# A nanobody interface with a protein adenylyltransferase

The target is a protein adenylyltransferase from Amycolatopsis endophytica, or possibly one domain of it.

Target sequence: MYEWASRTRTVNISKEQSTFCAWQFVDDEISAILAQLEQDRWLVGLNREKFVERLAHYYGEINARHPFREGNGRTQRAFLRQLAAAAGWRLDWSALNRDDNLTASRENFRTAGTGLLIRVLNPVVVRI

Starting nanobody, numbered sequentially along the chain: EVQLVESGGGLVQAGGSLRLSCVASGITIKNNRMAWYRQPPGNERDWVATIHLDATEYADSVKGRFTVSRDNAKNTLYLQMNSLEPEDTATYYCWDSNSGIWGQGTLVTVSS

The two are predicted to dock like this:
């Protein structure tokens, strides 16, 4: 978990000039997310309903802190997959409906609401 | 203690401009997801614009006319409103997603 998180600050989502800006924002925002996750006990010990609720929260917060384009979606999904696995869940991203995810993510950006994200992520979350 | 205080509202002719300010205290708003909402007389509160980091989104009815921005040194969120129309008449509220706090609002009246 922590090794993966420390590597996220080196991810390049665009070419030369954007690397510095992306690194600065990702480093600060990732640190805040990790601190919140630690307080949330890395989502361990939750039943399925609560796990999906908390996952939707962090999924939305990571989306809102990064560009809306899918350029960084692979890194985000890998991070969330590791988080979920450590908490006893498998994420099946093939169950994510792309159009519904876009709609849910835009609503989350506008209002911080997670209701649509919970609906989109529910079929993604499977017990190990 | 978190407070958001809006100002800059008033009476303006159609086609005119206003800049609303929302001064935050008790928190630093740098990088927070913050939004402007408005409540027309006798109606529900409608979303206007959101800013988070350097990303912004706008309601279709205001896109191209309104601009949300922030000044981190002044801990202040702004809404620049241009080409105002009578249907923009509303009480405008600032909202911080992190704290869940709303301001008390500032009234904008656009006369025809």
């Amino acid at each position: 978990m922590y090794e993966w998180a420390s590597r996220t600050r080196t991810v390049n989502i665009s070419k030369e000039q954007s690397t510095f800006c992306a690194w600065q924002f990702v480093d600060d925002e990732i640190s805040a997310i990790l601190a919140q996750l630690e307080q949330d006990r890395w989502l361990v010990g939750l039943n399925r309903e609560k796990f999906v609720e908390r996952l939707a929260h962090y999924y939305g917060e990571i989306n809102a802190r990064h560009p809306f384009r899918e350029g960084n979606g692979r890194t985000q999904r890998a991070f969330l997959r590791q988080l979920a696995a450590a908490a006893g869940w498998r994420l099946d991203w093939s169950a994510l409906n792309r159009d519904d995810n876009l709609t849910a993510s835009r609503e989350n950006f506008r209002t911080a609401g997670t209701g649509l994200l919970i609906r989109v992520l529910n079929p993604v979350v499977v017990r190990i | 203690e978190v407070q958001l205080v809006e100002s800059g509202g008033g009476l303006v002719q159609a086609g005119g401009s206003l800049r609303l300010s929302c001064v935050a205290s008790g928190i630093t708003i740098k990088n927070n997801r913050m939004a402007w909402y408005r409540q027309p007389p006798g109606n529900e509160r409608d979303w206007v614009a959101t800013i988070h980091l350097d990303a912004t989104e706008y309601a279709d009815s205001v896109k191209g006319r309104f601009t949300v921005s922030r000044d981190n040194a002044k801990n202040t969120l702004y809404l620049q409103m241009n080409s105002l129309e009578p249907e923009d008449t509303a009480t405008y509220y600032c909202w911080d997603s992190n704290s869940g706090i709303w301001g008390q609002g500032t009234l904008v009246t656009v006369s025809s």

All structures and effects described here are computational predictions, and none comes from experiment.

## The binder's contacts around target Phe109 and Arg65

The first step combines T50G and S97H, and the variant ranks lower than the starting design, the first incumbent. Binder Thr50, in CDR2, lies against target Phe109 and Arg110 and hydrogen bonds to the Arg110 backbone, while Ser97 in CDR3 only grazes target Ala112. Glycine removes a contacting side chain and histidine adds bulk. Either might explain why the variant cannot be placed reliably.

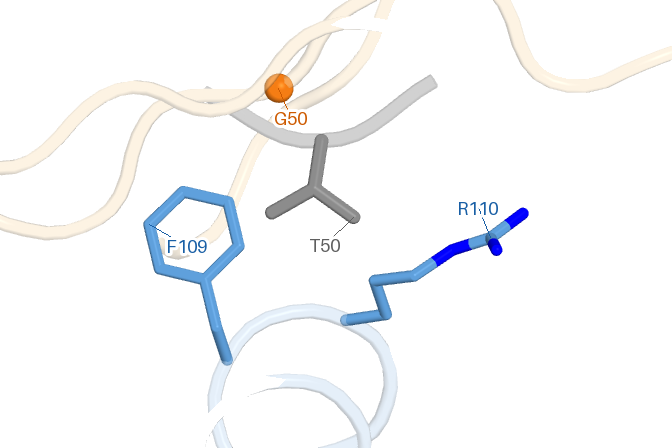
T50G beside target Phe109 and Arg110, with the old side chain gray, the new one orange and target residues blue. Only one of the repeated predictions is pictured each time, with dashes for its possible hydrogen bonds; some don't hold up in repeat predictions, and the text doesn't count them.

With T50I and L53F, the modelled interface deteriorates sharply. Isoleucine keeps threonine's branched shape but lacks its hydroxyl. Phenylalanine puts a rigid ring where CDR2 Leu53 meets target Phe25, Glu29 and Arg65. No dependable binding arrangement emerges, so lost polarity and crowding are both only possible causes.

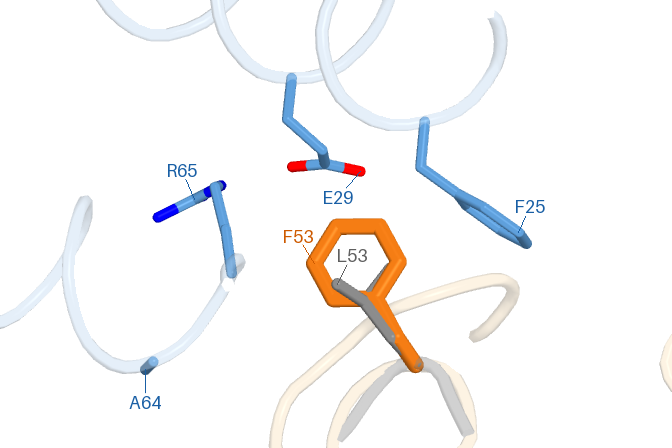
L53F near target Phe25, Glu29, Ala64 and Arg65.

A35K together with H52E ranks far lower. Binder Ala35, in CDR1, only brushes target Arg110, and a lysine could bring like charges together. His52, in CDR2, rests on target Ala64, Arg65 and Phe109, a partly nonpolar patch that may suit a carboxylate poorly. The variant's placement is too uncertain to test either idea.

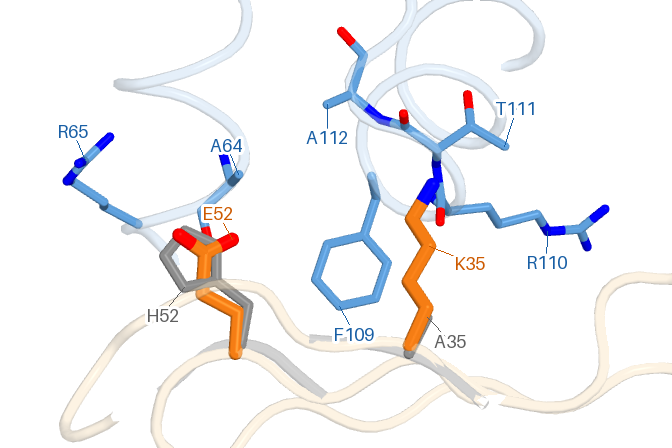
H52E and A35K with target Ala64, Arg65, Phe109 and Arg110.

Next come R33K and T50P, which also rank far lower. Binder Arg33, in CDR1, forms a salt bridge with target Glu61, hydrogen bonds to the Phe109 backbone and touches Ala112. Lysine retains the charge but cannot spread hydrogen bonds as widely, and proline removes the Thr50 hydroxyl while constraining the backbone. The prediction settles on no credible complex.

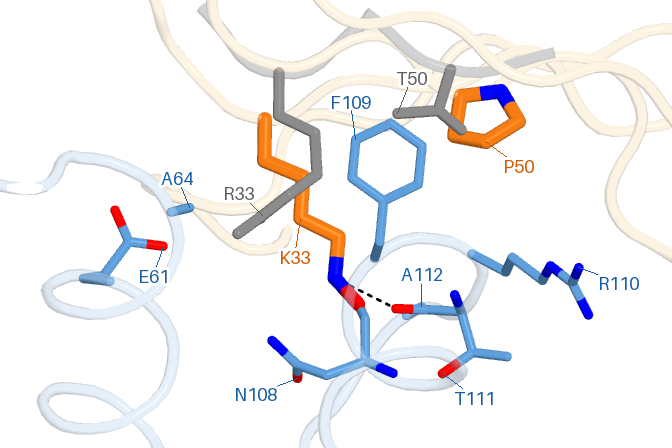
R33K and T50P with target Glu61, Phe109, Arg110 and Ala112.

Pairing T50I with E57T makes the modelled interface deteriorate. Binder Glu57, in CDR2, forms salt bridges with target Arg106 and Arg110 and leans on Phe109. Short, neutral threonine cannot supply that charge pairing, which may compound the change at position 50. The variant's position on the target is unresolved.

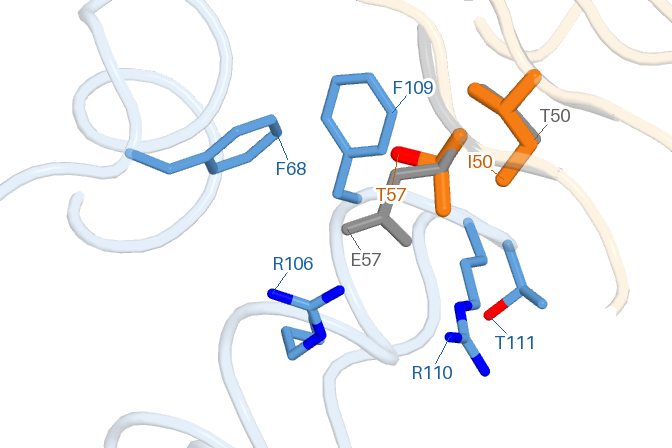
T50I and E57T near target Arg106, Phe109 and Arg110.

The combination of T50Q and W95T ranks far below the incumbent. Glutamine can hydrogen bond but may be too long for the space Thr50 occupies. Threonine gives up the broad ring with which CDR3 Trp95 covers target Thr111. With no trustworthy model of the complex, the two effects cannot be separated.

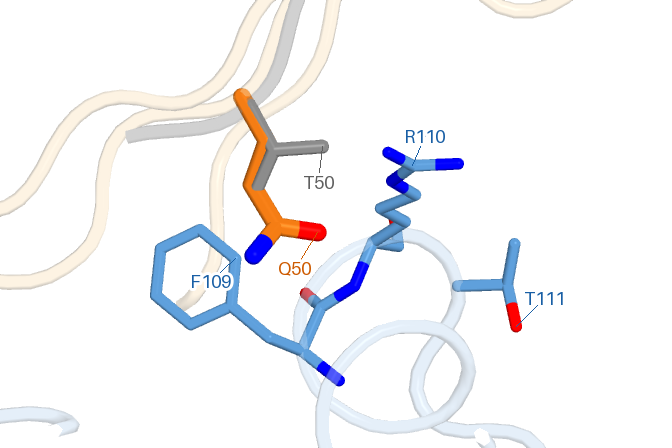
T50Q beside target Phe109, Arg110 and Thr111.

## CDR2 and the target face around Glu61 and Arg110

A55D ranks higher and becomes the incumbent. Binder Ala55 touches target Phe109, whereas Asp55 has no persistent partner, and the nanobody shifts. Binder Arg33 gains hydrogen bonds to the side chain and backbone of target Asn108, and framework Trp47 reaches Thr111. Thr50 loses its packing against Phe109 and Arg110, and His52 leaves Ala64. The benefit therefore seems indirect, arising from the new orientation.

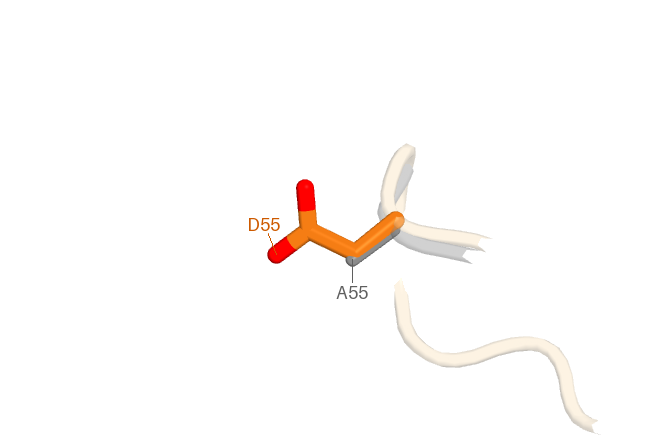
A55D, with no target residue close enough to draw.

When R33E and S97G are introduced, the modelled interface deteriorates greatly. Binder Arg33 now pairs with target Glu61, touches Ala64 and Ala112, and hydrogen bonds to Gly60 and Asn108. A glutamate would face Glu61 with like charge and could not donate those bonds. This is a plausible reason why no reliable complex forms, although glycine may also disturb the backbone hydrogen bond from binder Ser97 to target His57.

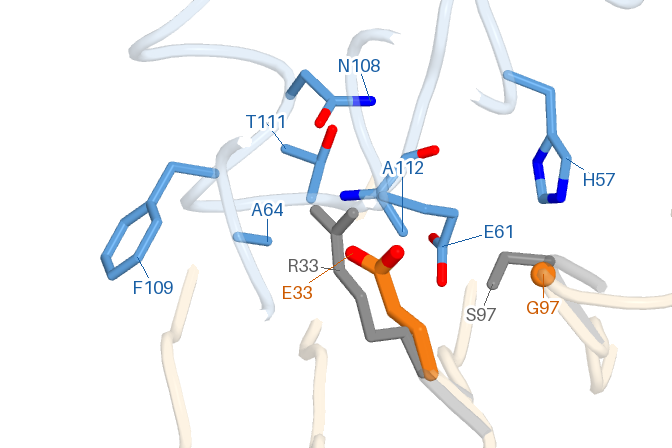
R33E and S97G near target His57, Glu61, Asn108 and Ala112.

E57D with N98D leaves the ranking essentially unchanged, and the incumbent stays. In a shifted orientation, binder Asp57 keeps glutamate's salt bridge to target Arg110 and adds Arg106 and Phe109 as partners. In CDR3, however, Asn98 gives up a hydrogen bond to target Gln36, and the aspartate replacing it sits near the similarly charged Glu61. A gain and a penalty may be cancelling.

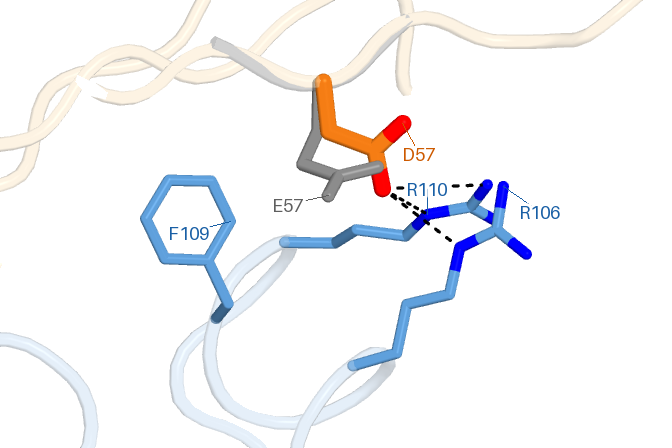
E57D with target Arg106, Phe109 and Arg110.

N31K and L53S likewise rank about level and are not retained. Binder Asn31, in CDR1, hydrogen bonds through its backbone to target Arg65, whereas lysine only skims Asp28, Glu29 and Arg65. Leu53, by now just grazing target Glu29, becomes a serine with no lasting contact, and His52 slips off Arg65. This edge of the interface appears tolerant in the current orientation.

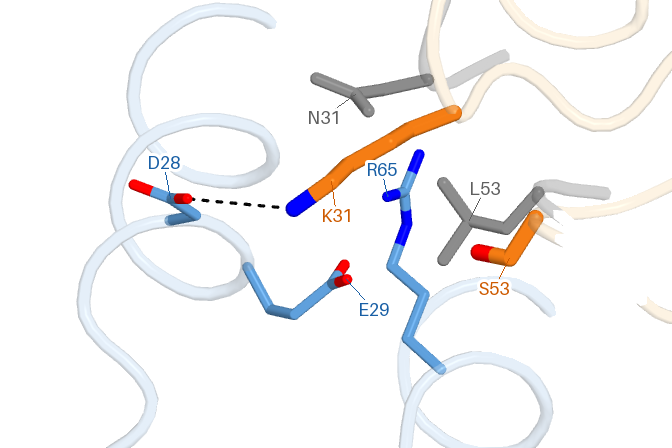
N31K and L53S near target Asp28, Glu29 and Arg65.

With E57D and G100N, the modelled interface improves, and both substitutions are carried forward. Binder Asp57 preserves the packing and salt bridge with target Arg110 using a shorter side chain. Position 100, in CDR3, has no stable target contact before or after. Thr50 loses its hydrogen bond to the Arg110 backbone, and His52 its packing with Arg65. These contacts do not explain the gain, and neither substitution can be credited alone.

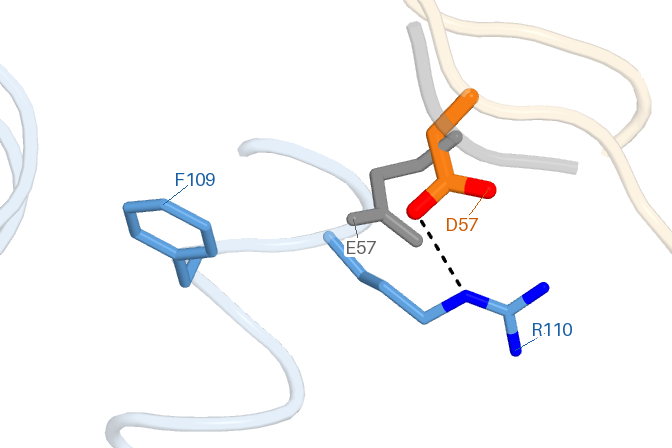
E57D beside target Phe109 and Arg110.

## CDR3, CDR2 and the surface from target His57 to Phe109

N98Y, made alone, ranks lower. Binder Asn98 touches target Gln36, hydrogen bonds to His57 and makes a backbone hydrogen bond to Arg54. Tyrosine keeps no steady contact, and the nanobody moves. Thr50 regains Phe109 and the Arg110 backbone, but Asn31 loses its bond to Arg65 and Arg33 its bond to the Asn108 side chain. Since aspartate was tolerated at position 98 alongside E57D, the ring's bulk is a plausible cause.

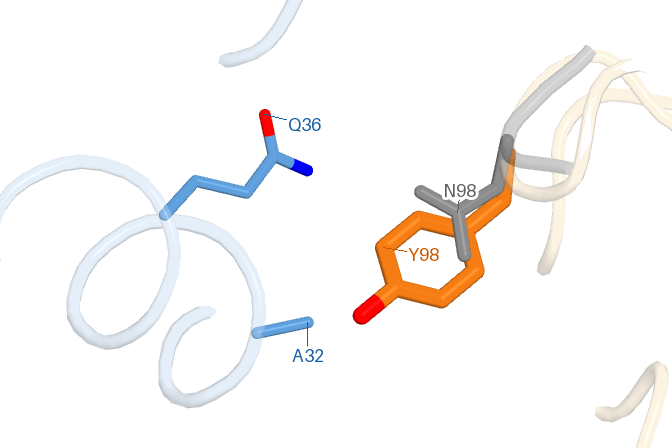
N98Y near target Ala32 and Gln36.

The modelled interface deteriorates with D57Y and S97A. Binder Tyr57 lies against target Phe109 and Arg110 but cannot form aspartate's salt bridge. Ala97 lacks serine's backbone hydrogen bond to target His57, and neighbouring Asn98 loses its bond to Arg54. The added aromatic contact apparently does not make up for these polar losses.

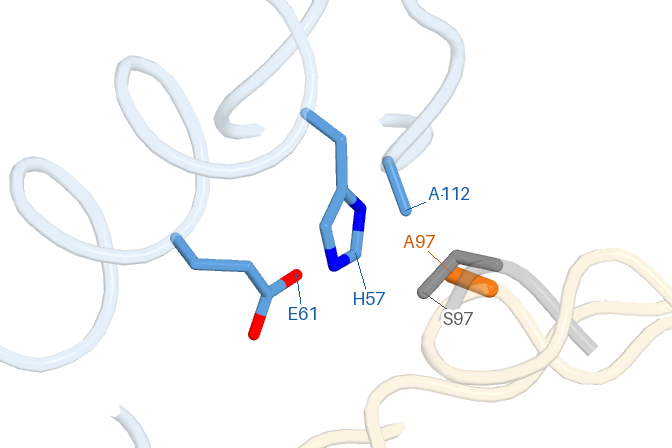
S97A near target His57, Glu61 and Ala112.

H52L with S97A ranks higher and supplies the new incumbent. Binder His52 only brushes target Arg65, whereas leucine settles against Ala64, Arg65 and Phe109. A nonpolar side chain suits this surface of methyl group, arginine stalk and aromatic ring. Ala97 again lacks the bond to target His57. As the nanobody shifts, Arg33 trades its bonds to Asn108 for one to the Phe109 backbone and approaches the like charge of Arg65, while Trp47 bonds to the Arg110 backbone.

Leucine's fit is the likelier source of the gain, though it is never tested alone. Because S97A is accepted here, the lost salt bridge also becomes the stronger suspect in the preceding step.

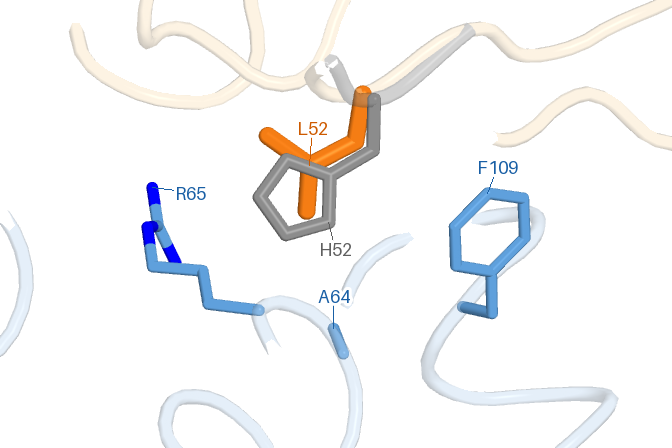
H52L with target Ala64, Arg65 and Phe109.

## CDR1 and the CDR2 residues facing target Phe109

T28N makes no appreciable difference to the ranking and is not kept. Neither threonine nor asparagine at this CDR1 position holds a contact with the target, which fits the neutral result.

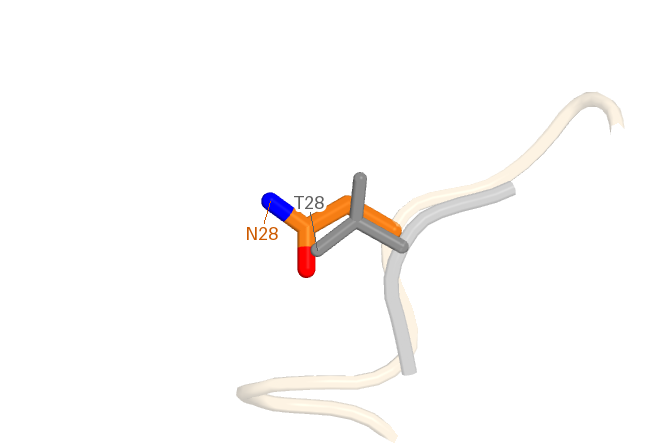
T28N, with no target residue within drawing range.

The ranking also holds steady with N32D, so the incumbent remains. Although binder position 32 adjoins Arg33, neither side chain engages the target, and the added charge finds no partner.

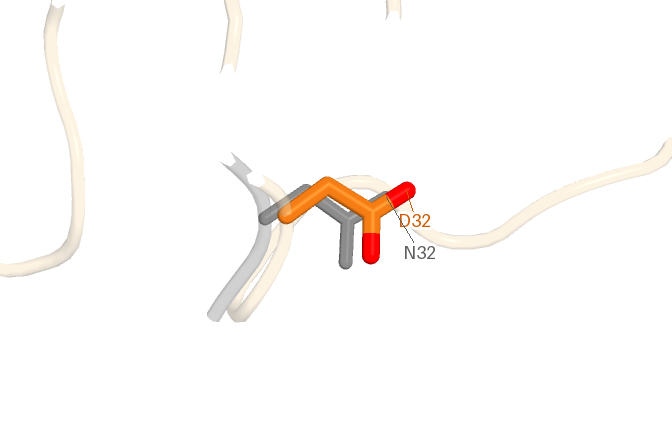
N32D, with no target residue near enough to show.

T50G combined with T56I ranks lower. Binder Thr50 again lies against target Phe109 and Arg110 and bonds to the Arg110 backbone, while glycine merely grazes Phe109. Asp57 also loses its packing against Arg110, although Arg33 gains a bond to the Asn108 backbone. Position 56, in CDR2, only skims Phe109 with either side chain, so the space left at position 50 is the more probable cause.

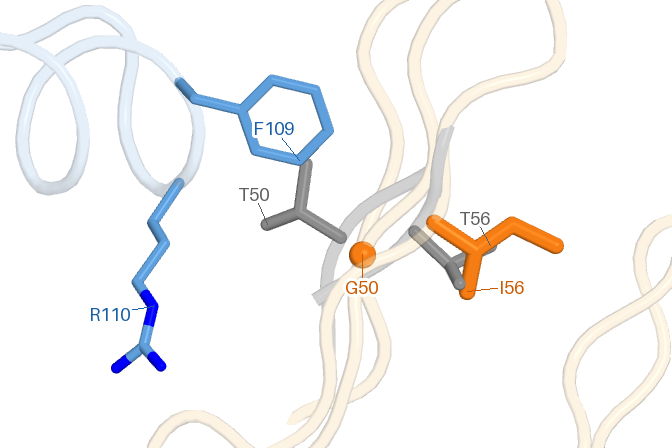
T50G and T56I beside target Phe109 and Arg110.

## What the target favors in a binder

The best design carries H52L, A55D, E57D, S97A and G100N. It ranks far higher than the start, and its interface is predicted with confidence.

Final sequence: EVQLVESGGGLVQAGGSLRLSCVASGITIKNNRMAWYRQPPGNERDWVATILLDDTDYADSVKGRFTVSRDNAKNTLYLQMNSLEPEDTATYYCWDANSNIWGQGTLVTVSS

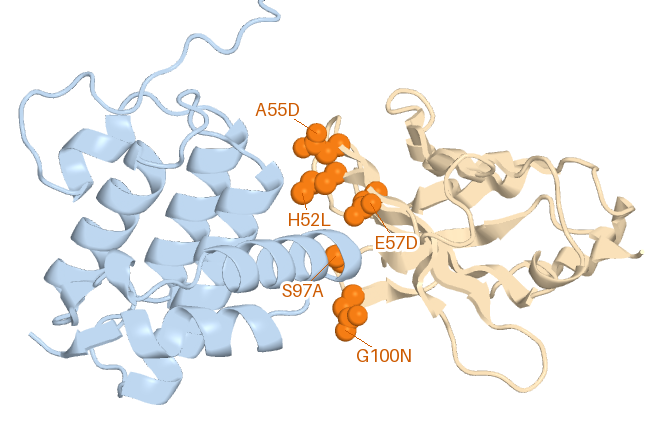
The whole final complex, with the target pale blue, the binder pale orange and side chains that differ from the start as orange spheres.

The predictions favor a binder that covers the helical stretch from target Phe109 to Thr111 and reaches the neighbouring helix bearing Glu61, Ala64 and Arg65. Charge pairing appears to anchor it, with arginine at binder position 33 opposite Glu61 and an acidic residue at 57, aspartate in the best design, opposite Arg110.

Around these pairs, the models favor leucine at binder position 52 against target Ala64, Arg65 and Phe109, and a small, hydroxyl-bearing threonine at 50 against Phe109 and Arg110. Binder Trp47 and Trp95 cover Thr111. Aspartate at 55 is the only substitution shown to help on its own, apparently by reorienting the nanobody, and it touches Phe109 in the final model. Binder positions 28 and 32 accept the changes tried, as do 31 and 53 when changed together to lysine and serine.

The predictions disfavor tyrosine at binder position 98. They also argue against replacing Arg33 or Thr50, removing the negative charge at 57, or placing one at 52, though these lessons all rest on paired substitutions. Like charges remain close in the final model, with binder Arg33 near target Arg65 and framework Lys63 near target Arg110, and whether relieving them would raise predicted affinity is untested.